Substitutions in a minibinder against molybdopterin synthase catalytic subunit

Target, molybdopterin synthase catalytic subunit: MDADKNVRITEADFDIAGEHDALKARAVGAIVTFTGTVRGDDDDGTHVTALTLEHFPGMTEAEISSIIDTAKARWSLSAVTVIHRIGRLLPEDNIVFVGVAAAHREAAFAGASFIMDYLKTKAPFWKKAEDASGESWVAARASDDAAADRWDDAD

Starting binder: SKHLSKAKKRFNLRLSKLFLAILGGVETEEELKRVRKGVRNHLYEMVVNTDGKEAEKYKRIAEEISGYSKEEVGEVLEKYIKVKEAEQ

Backbone model:
């Protein structure tokens, strides 16, 4: 529908190089991309063996689309792609891709940072981590919440 | 708790309101099962982000919610919303 806004939630892996190249256009002078991956060694010293992601179909896509619309309007972004995986992922697997194209680097960086900060706090995803002791739901990080608050207060 | 920022509190409240709105349109048992699962996941995440009596309450509800009627799921969401709006 909107060729400049691509949102996908999928179990399948994604092609980072292909998604980057799809953001190129004659009016685009900057592309910023982010890829999140599963860390096998968490900050608290636990060794994660798998990460299972769940979402709420329909609701999660709508929230991501809304985040993108806000970013595109605020920084006049040329194109945005957000791909988020669901299901059981193993250490080093890709989780999320965010690609932002804009005329200039300032908008591209700001847009990418804004989208990632809000994905972590405004899109309904639930994560369960497995380790040697079993499964547990992953707590929100305070730094992620603070980053999102920054954008709200700046407006 | 250190895990509940202003942004997270707003998200939890908004998500609860979204589930309540979706629940209002539930017509089939399959739809109800999906909402129960979503609310259960939401409750378990809140257990991890809170402590004490509040966490124990969310955990107990999350363990039982698969057997709740549409009306009972609605009561859980409405009570949570009412309490958290009063705290705002």
């Amino acid at each position: 529908m909107d060729a400049d806004k691509n949102v996908r939630i999928t179990e399948a892996d994604f092609d980072i190089a292909g998604e980057h190249d799809a953001l190129k256009a004659r009016a685009v002078g900057a592309i910023v991309t982010f890829t999140g991956t599963v860390r096998g060694d968490d900050d608290d010293g636990t060794h994660v063996t798998a990460l299972t992601l769940e979402h709420f179909p329909g609701m999660t896509e709508a929230e991501i689309s809304s985040i993108i619309d806000t970013a595109k309007a605020r920084w006049s972004l040329s194109a945005v792609t957000v791909i988020h995986r669901i299901g059981r992922l193993l250490p080093e697997d890709n989780i999320v891709f965010v690609g932002v194209a804009a005329a200039h680097r300032e908008a591209a960086f700001a847009g990418a940072s804004f989208i990632m900060d809000y994905l972590k706090t405004k899109a309904p995803f639930w994560k369960k981590a497995e380790d040697a002791s079993g499964e547990s739901w992953v707590a929100a990080r305070a730094s992620d919440d603070a980053a999102a608050d920054r954008w709200d207060d700046a407006d | 708790s250190k895990h509940l920022s202003k942004a997270k509190k707003r998200f939890n409240l908004r998500l609860s309101k979204l589930f309540l709105a979706i629940l209002g349109g539930v017509e089939t048992e399959e739809e109800l099962k999906r909402v129960r699962k979503g609310v259960r996941n939401h409750l378990y995440e809140m257990v991890v982000n809170t402590d004490g009596k509040e966490a124990e309450k969310y955990k107990r509800i999350a363990e039982e919610i698969s057997g709740y009627s549409k009306e009972e799921v609605g009561e859980v969401l409405e009570k949570y919303i009412k309490v958290k709006e009063a705290e705002q």

All structures and changes in binding described here are computed predictions, not laboratory measurements.

1. The starting binder is the first baseline. Its Lys6, in helix 1, forms a salt bridge with the target's Asp153. What does Lys6→Arg do?

Prediction: The design ranks about the same, and the baseline keeps Lys6. Arginine makes the same salt bridge, which suggests that either positive side chain serves here.

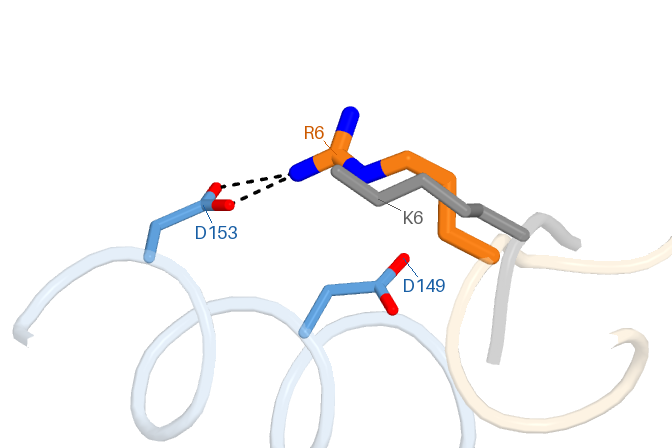
Lys6→Arg, with the old side chain in gray, the new one in orange, and the target's Asp149 and Asp153 in blue. These views use one predicted model apiece and draw its polar contacts as dashes; the discussion ignores those that don't recur across predictions.

2. Gly38, in the binder's helix 2, only grazes the target's Phe56 and Trp126. How does Gly38→Ile fare?

Prediction: Predicted affinity falls sharply, so Gly38 stays. The complex cannot be modelled reliably, leaving the new contacts unknown. A bulky, branched side chain may simply not fit where the helix passes these aromatic rings.

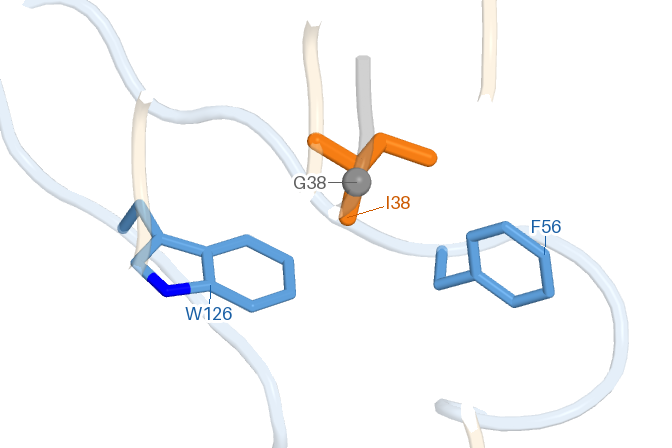
Gly38→Ile beside the target's Phe56 and Trp126.

3. Arg14, in the binder's helix 1, makes a salt bridge to Glu63 on a target helix. What follows from Arg14→Lys?

Prediction: The substitution is predicted to be neutral and is not carried forward. Lysine also pairs with the target's Glu63, so the charge seems to matter more than the group that carries it.

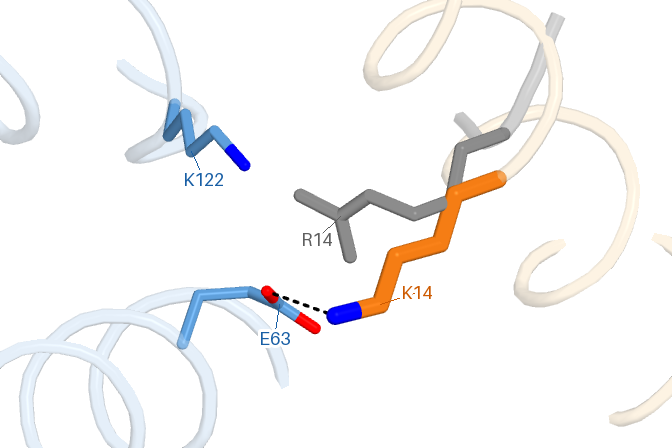
Arg14→Lys with the target's Glu63 and Lys122.

4. Arg14→Gln puts an uncharged amide in place of that same partner of the target's Glu63. How does this design rank?

Prediction: It ranks worse than the baseline, which keeps Arg14. Its placement on the target is uncertain, but glutamine cannot form a salt bridge, and that loss is the likely cost.

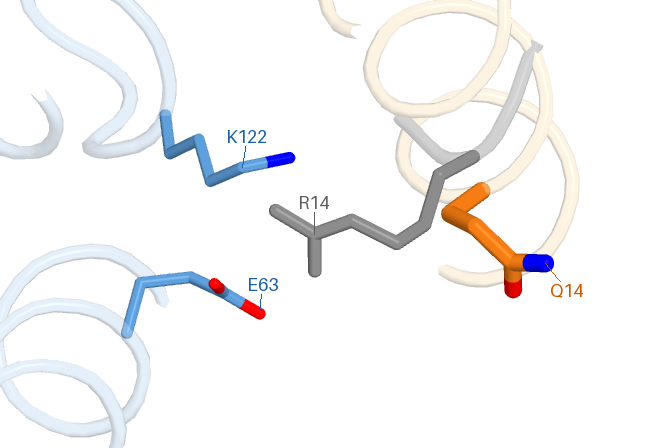
Arg14→Gln with the target's Glu63 and Lys122.

5. Arg14→Glu makes the binder residue facing the target's Glu63 acidic. What is the effect?

Prediction: Predicted affinity decreases greatly, and Arg14 again remains. No dependable structure emerges, though repulsion from the target's Glu63 would fit the series: a positive side chain does best, a neutral one worse and a negative one worst.

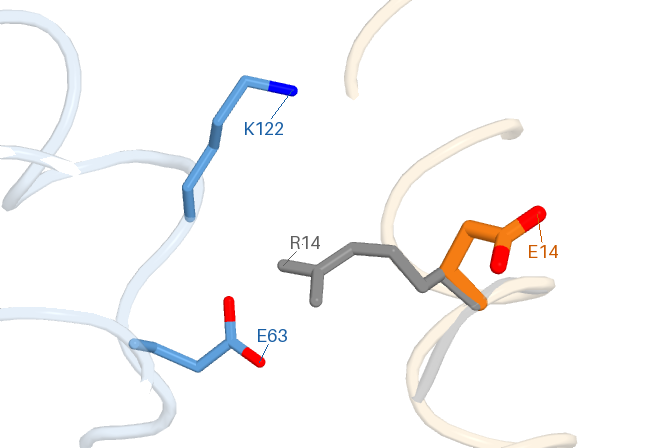
Arg14→Glu laid onto the baseline's pose, with the target's Glu63 and Lys122.

6. Phe11, in the binder's helix 1, rests against the target's Thr121, Lys122, Ala123 and Pro124, where a helix runs into a loop. What happens with Phe11→Lys?

Prediction: The ranking hardly moves, and Phe11 is retained. Lysine still lies against the target's Thr121 and Lys122 and hydrogen-bonds to the backbone of Ala123, while the binder's Arg14 gains contact with the target's Lys122. These additions may offset the loss of the ring.

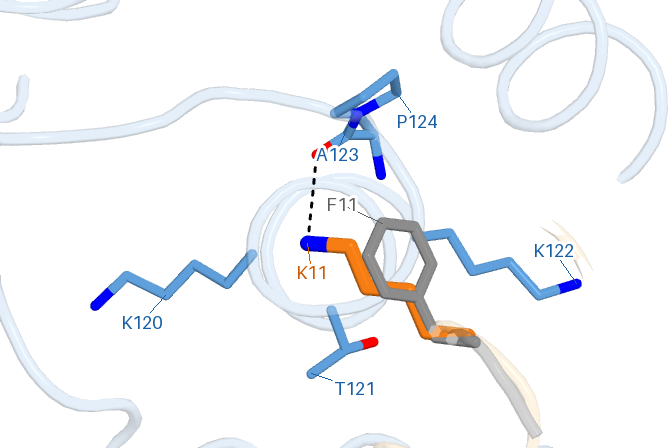
Phe11→Lys alongside the target's Lys120, Thr121, Lys122, Ala123 and Pro124.

7. Lys8, in the binder's helix 1, makes only glancing contact with the target's Ala140 and Asp145. How does Lys8→Arg compare?

Prediction: Predicted affinity rises, and this design becomes the baseline. Arg8 lies against the target's Asp145, forms a salt bridge with it and hydrogen-bonds to the backbone of Lys120. The binder's Arg10 also settles against the target's Asp152. Since the charge is unchanged, the gain probably reflects arginine's longer reach and its broad guanidinium group, which can engage several partners at once.

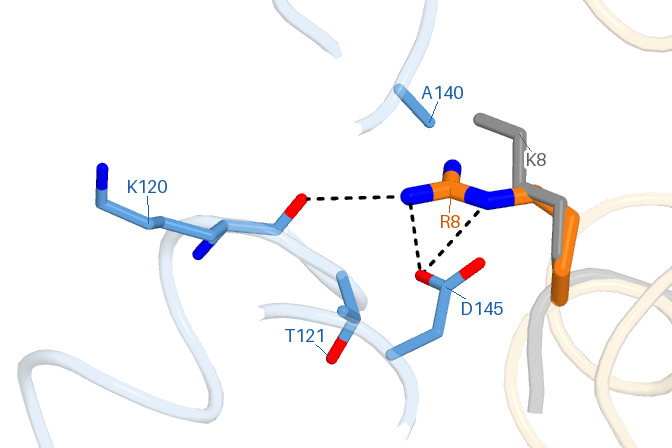
Lys8→Arg among the target's Lys120, Thr121, Ala140 and Asp145.

8. Asn41, in the binder's helix 2, hydrogen-bonds to Glu54 and touches Trp126 and Trp137, all on target strands. What does Asn41→Glu do?

Prediction: The substitution is predicted to be strongly deleterious, so Asn41 stays. The modelled arrangement is too uncertain to show contacts. A plausible cause is that a hydrogen-bond donor gives way to a negative charge beside the target's Glu54.

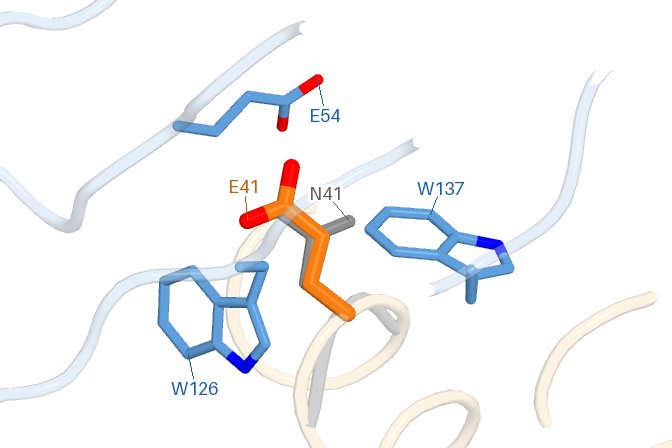
Asn41→Glu laid onto the baseline's pose, with the target's Glu54, Trp126 and Trp137.

9. Ala7, in the binder's helix 1, hydrogen-bonds through its backbone to the target's Asp149. What comes of Ala7→Arg?

Prediction: The design ranks better, and Arg7 joins Arg8 in the baseline. The new side chain runs along the target's Thr121, Asp145 and Ala148, hydrogen-bonds to the backbone of Ala148, and forms salt bridges with Asp149 and Asp152. In exchange, the binder's Lys6 loses its bridge to the target's Asp153, and Arg8 gives up its hydrogen bond to the target's Lys120 and its packing against Asp145. A long cation on this acidic helix apparently outweighs those losses.

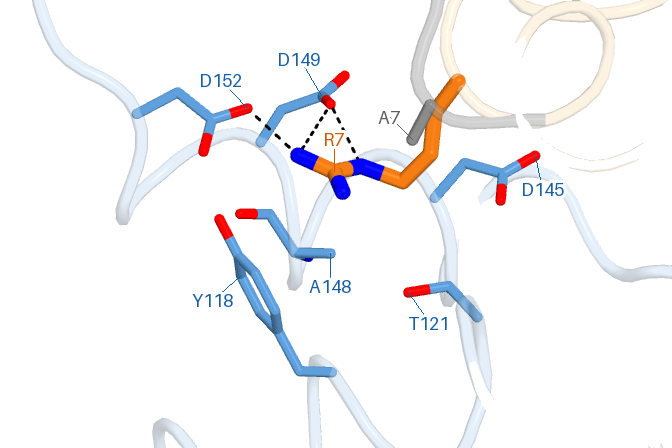
Ala7→Arg with the target's Tyr118, Thr121, Asp145, Ala148, Asp149 and Asp152.

10. In this baseline, the binder's Phe11 contacts the target's Lys122 and Pro124. What is the effect of Phe11→Tyr, which adds a hydroxyl to the ring?

Prediction: Predicted affinity increases, and Tyr11 is carried forward. Tyrosine stays against the target's Lys122 but not Pro124, and the binder's Arg8 loses contact with the target's Ala140. No new hydrogen bond appears, so the contacts do not explain the gain.

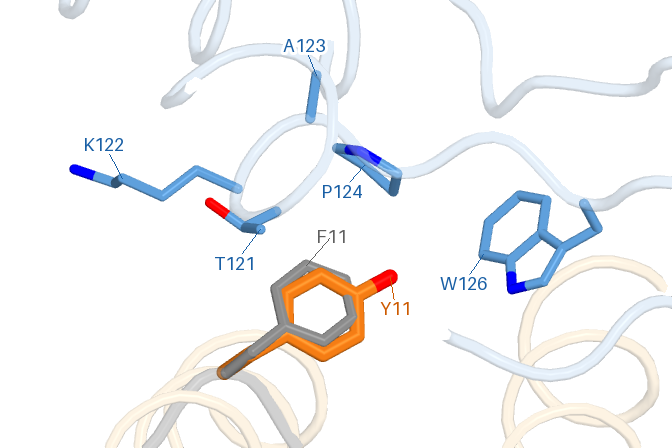
Phe11→Tyr near the target's Thr121, Lys122, Ala123, Pro124 and Trp126.

11. The binder's Asn41 now hydrogen-bonds to the target's Glu54 and leans on Trp126. How does Asn41→Tyr rank?

Prediction: It comes out about level with the baseline, which keeps Asn41. Tyrosine lacks the hydrogen bond but spreads across the target's Glu54, Trp126 and Trp137. Wider packing seems to compensate, and size alone is therefore unlikely to explain the result with glutamate.

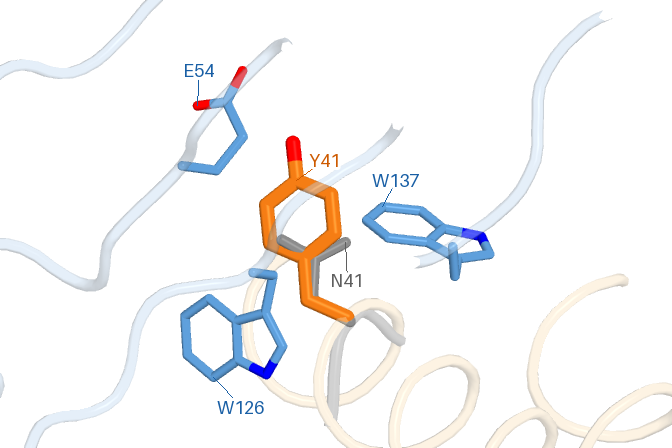
Asn41→Tyr with the target's Glu54, Trp126 and Trp137.

12. Phe19, in the binder's helix 1, sits against the target's Phe56, Met59 and Trp126. What does Phe19→Val do?

Prediction: Predicted affinity falls steeply, and Phe19 is kept. Valine reaches only the target's Phe56. Although hydrophobic, it is probably too short to cover the nonpolar patch that the ring spans.

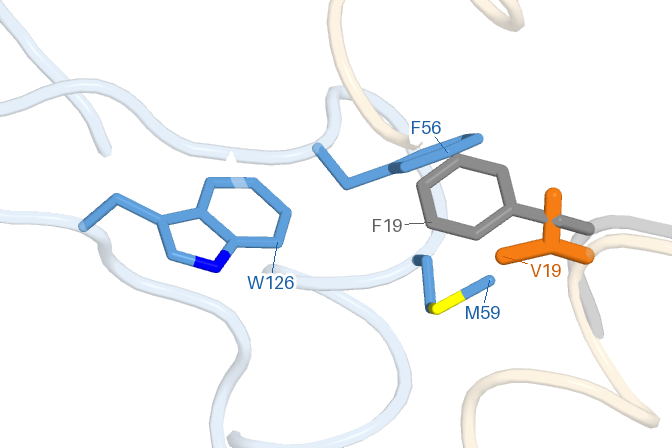
Phe19→Val facing the target's Phe56, Met59 and Trp126.

13. Asn41→Asp turns the binder amide that meets the target's Glu54 and Trp126 into a carboxylate of similar shape. What is the result?

Prediction: The design ranks worse and is set aside. Aspartate still touches the target's Trp126 but places a negative charge close to Glu54. Both acids lose ground at this position while uncharged tyrosine is tolerated, which points to repulsion.

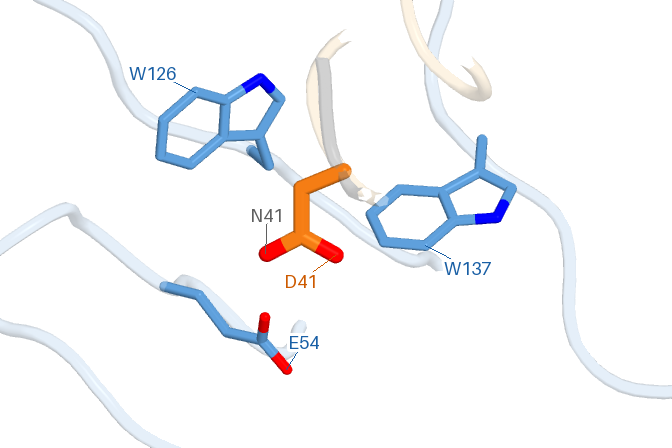
Asn41→Asp with the target's Glu54, Trp126 and Trp137.

14. The binder's Leu15, in helix 1, contacts the target's Met59 and Pro124, while its Val47, in helix 2, has no consistent partner on the target. How do Leu15→Ile and Val47→Met fare together?

Prediction: The pair is predicted to be beneficial, and both enter the baseline. Ile15 keeps leucine's partners, Met47 makes no lasting contact with the target, and the binder's Tyr11 now meets the target's Pro124. A subtle adjustment of packing may be responsible, but neither substitution can be credited alone.

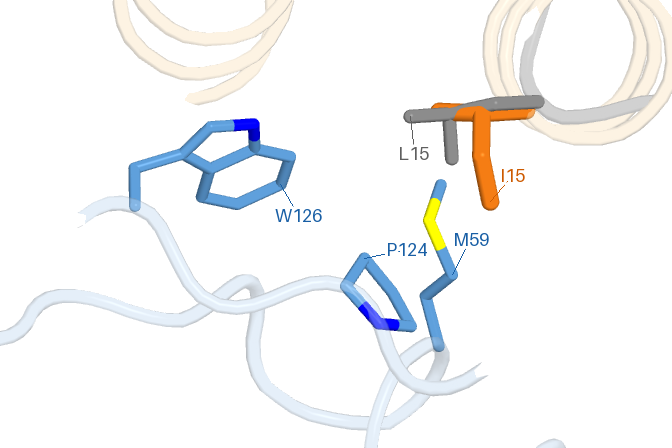
Leu15→Ile beside the target's Met59, Pro124 and Trp126.

15. The binder's Arg7 engages the target's Thr121, Asp145, Ala148, Asp149 and Asp152, and its Tyr11 rests on the target's Lys122 and Pro124. What happens when Arg7→Pro is combined with Tyr11→Ser?

Prediction: The design ranks far worse, so neither is adopted. Proline touches the target's Asp145 and Asp149 without salt bridges, and serine trades the ring's packing for a hydrogen bond to the backbone of the target's Thr121. The binder's Arg8 regains contact with the target's Ala140. However, the binder's Ser5, Ile15 and Lys37 lose, respectively, a hydrogen bond to the target's Asp145, contact with Met59 and a salt bridge to Glu54. Lost charge pairing, reduced packing and proline's effect on the helix could all contribute, and their shares cannot be separated.

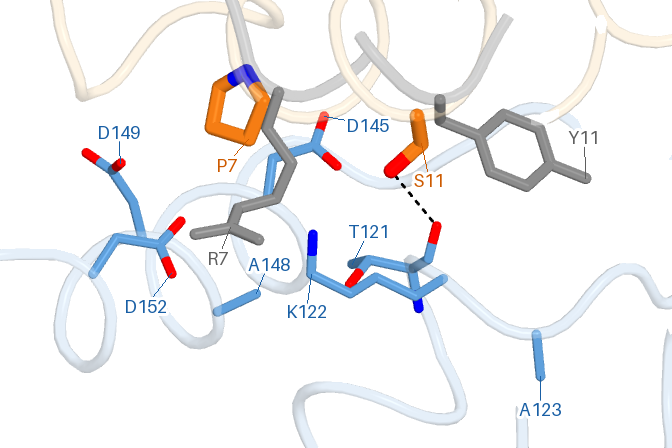
Arg7→Pro and Tyr11→Ser with the target's Thr121, Lys122, Ala123, Asp145, Ala148, Asp149 and Asp152.

16. His42, in the binder's helix 2, just brushes the target's Trp126. What does His42→Ile do?

Prediction: Predicted affinity decreases sharply, and His42 stays. Isoleucine's contact with the target's Trp126 is similarly faint, and the salt bridge to the target's Glu54 passes from the binder's Lys37 to its Arg40. Helix 2 may shift, but the contacts do not account for so large a drop.

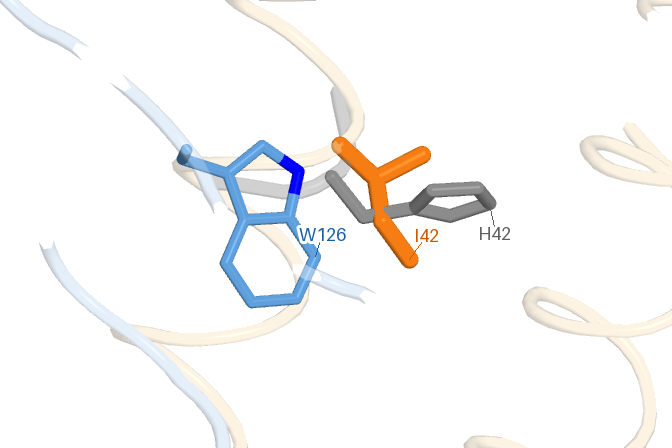
His42→Ile next to the target's Trp126.

The best design overall is design 14, which carries Ala7→Arg, Lys8→Arg, Phe11→Tyr, Leu15→Ile and Val47→Met. It ranks far better than the starting binder, and its interface is modelled with confidence.

Final binder: SKHLSKRRKRYNLRISKLFLAILGGVETEEELKRVRKGVRNHLYEMMVNTDGKEAEKYKRIAEEISGYSKEEVGEVLEKYIKVKEAEQ

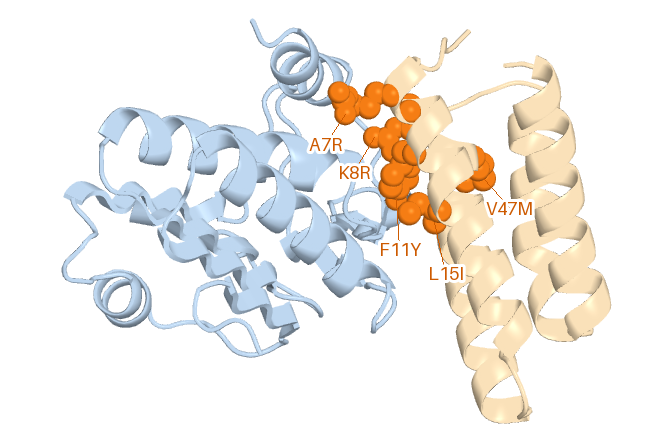
The whole final complex, with the target in pale blue, the binder in pale orange and the side chains that differ from the start as orange spheres.

Against this target, the predictions favor positive side chains opposite its acidic helices. Arginines at binder positions 7 and 8 pair with the target's Asp145, Asp149 and Asp152, and either arginine or lysine at position 14 pairs with its Glu63. At binder position 11, tyrosine is preferred against the target's Lys122 and Pro124.

They also favor hydrophobic cover for the target's Phe56, Met59 and Trp126, supplied by a large ring at binder position 19 together with Ile15, Leu18 and Ile22. On helix 2, position 41 suits an uncharged residue, asparagine or tyrosine, beside the target's Glu54, which pairs with the binder's Lys37. The binder's Tyr44, Glu45, Val48 and Asn49 extend the modelled interface over the target's Trp126, Trp137, Ala139 and Ala140, although no design here varies them.

The predictions disfavor glutamine or glutamate at binder position 14, an acid at 41, a side chain as small as valine at 19, and proline at 7 combined with serine at 11. They also favor keeping the binder's Gly38 and His42 over isoleucine, even though both make very little contact with the target.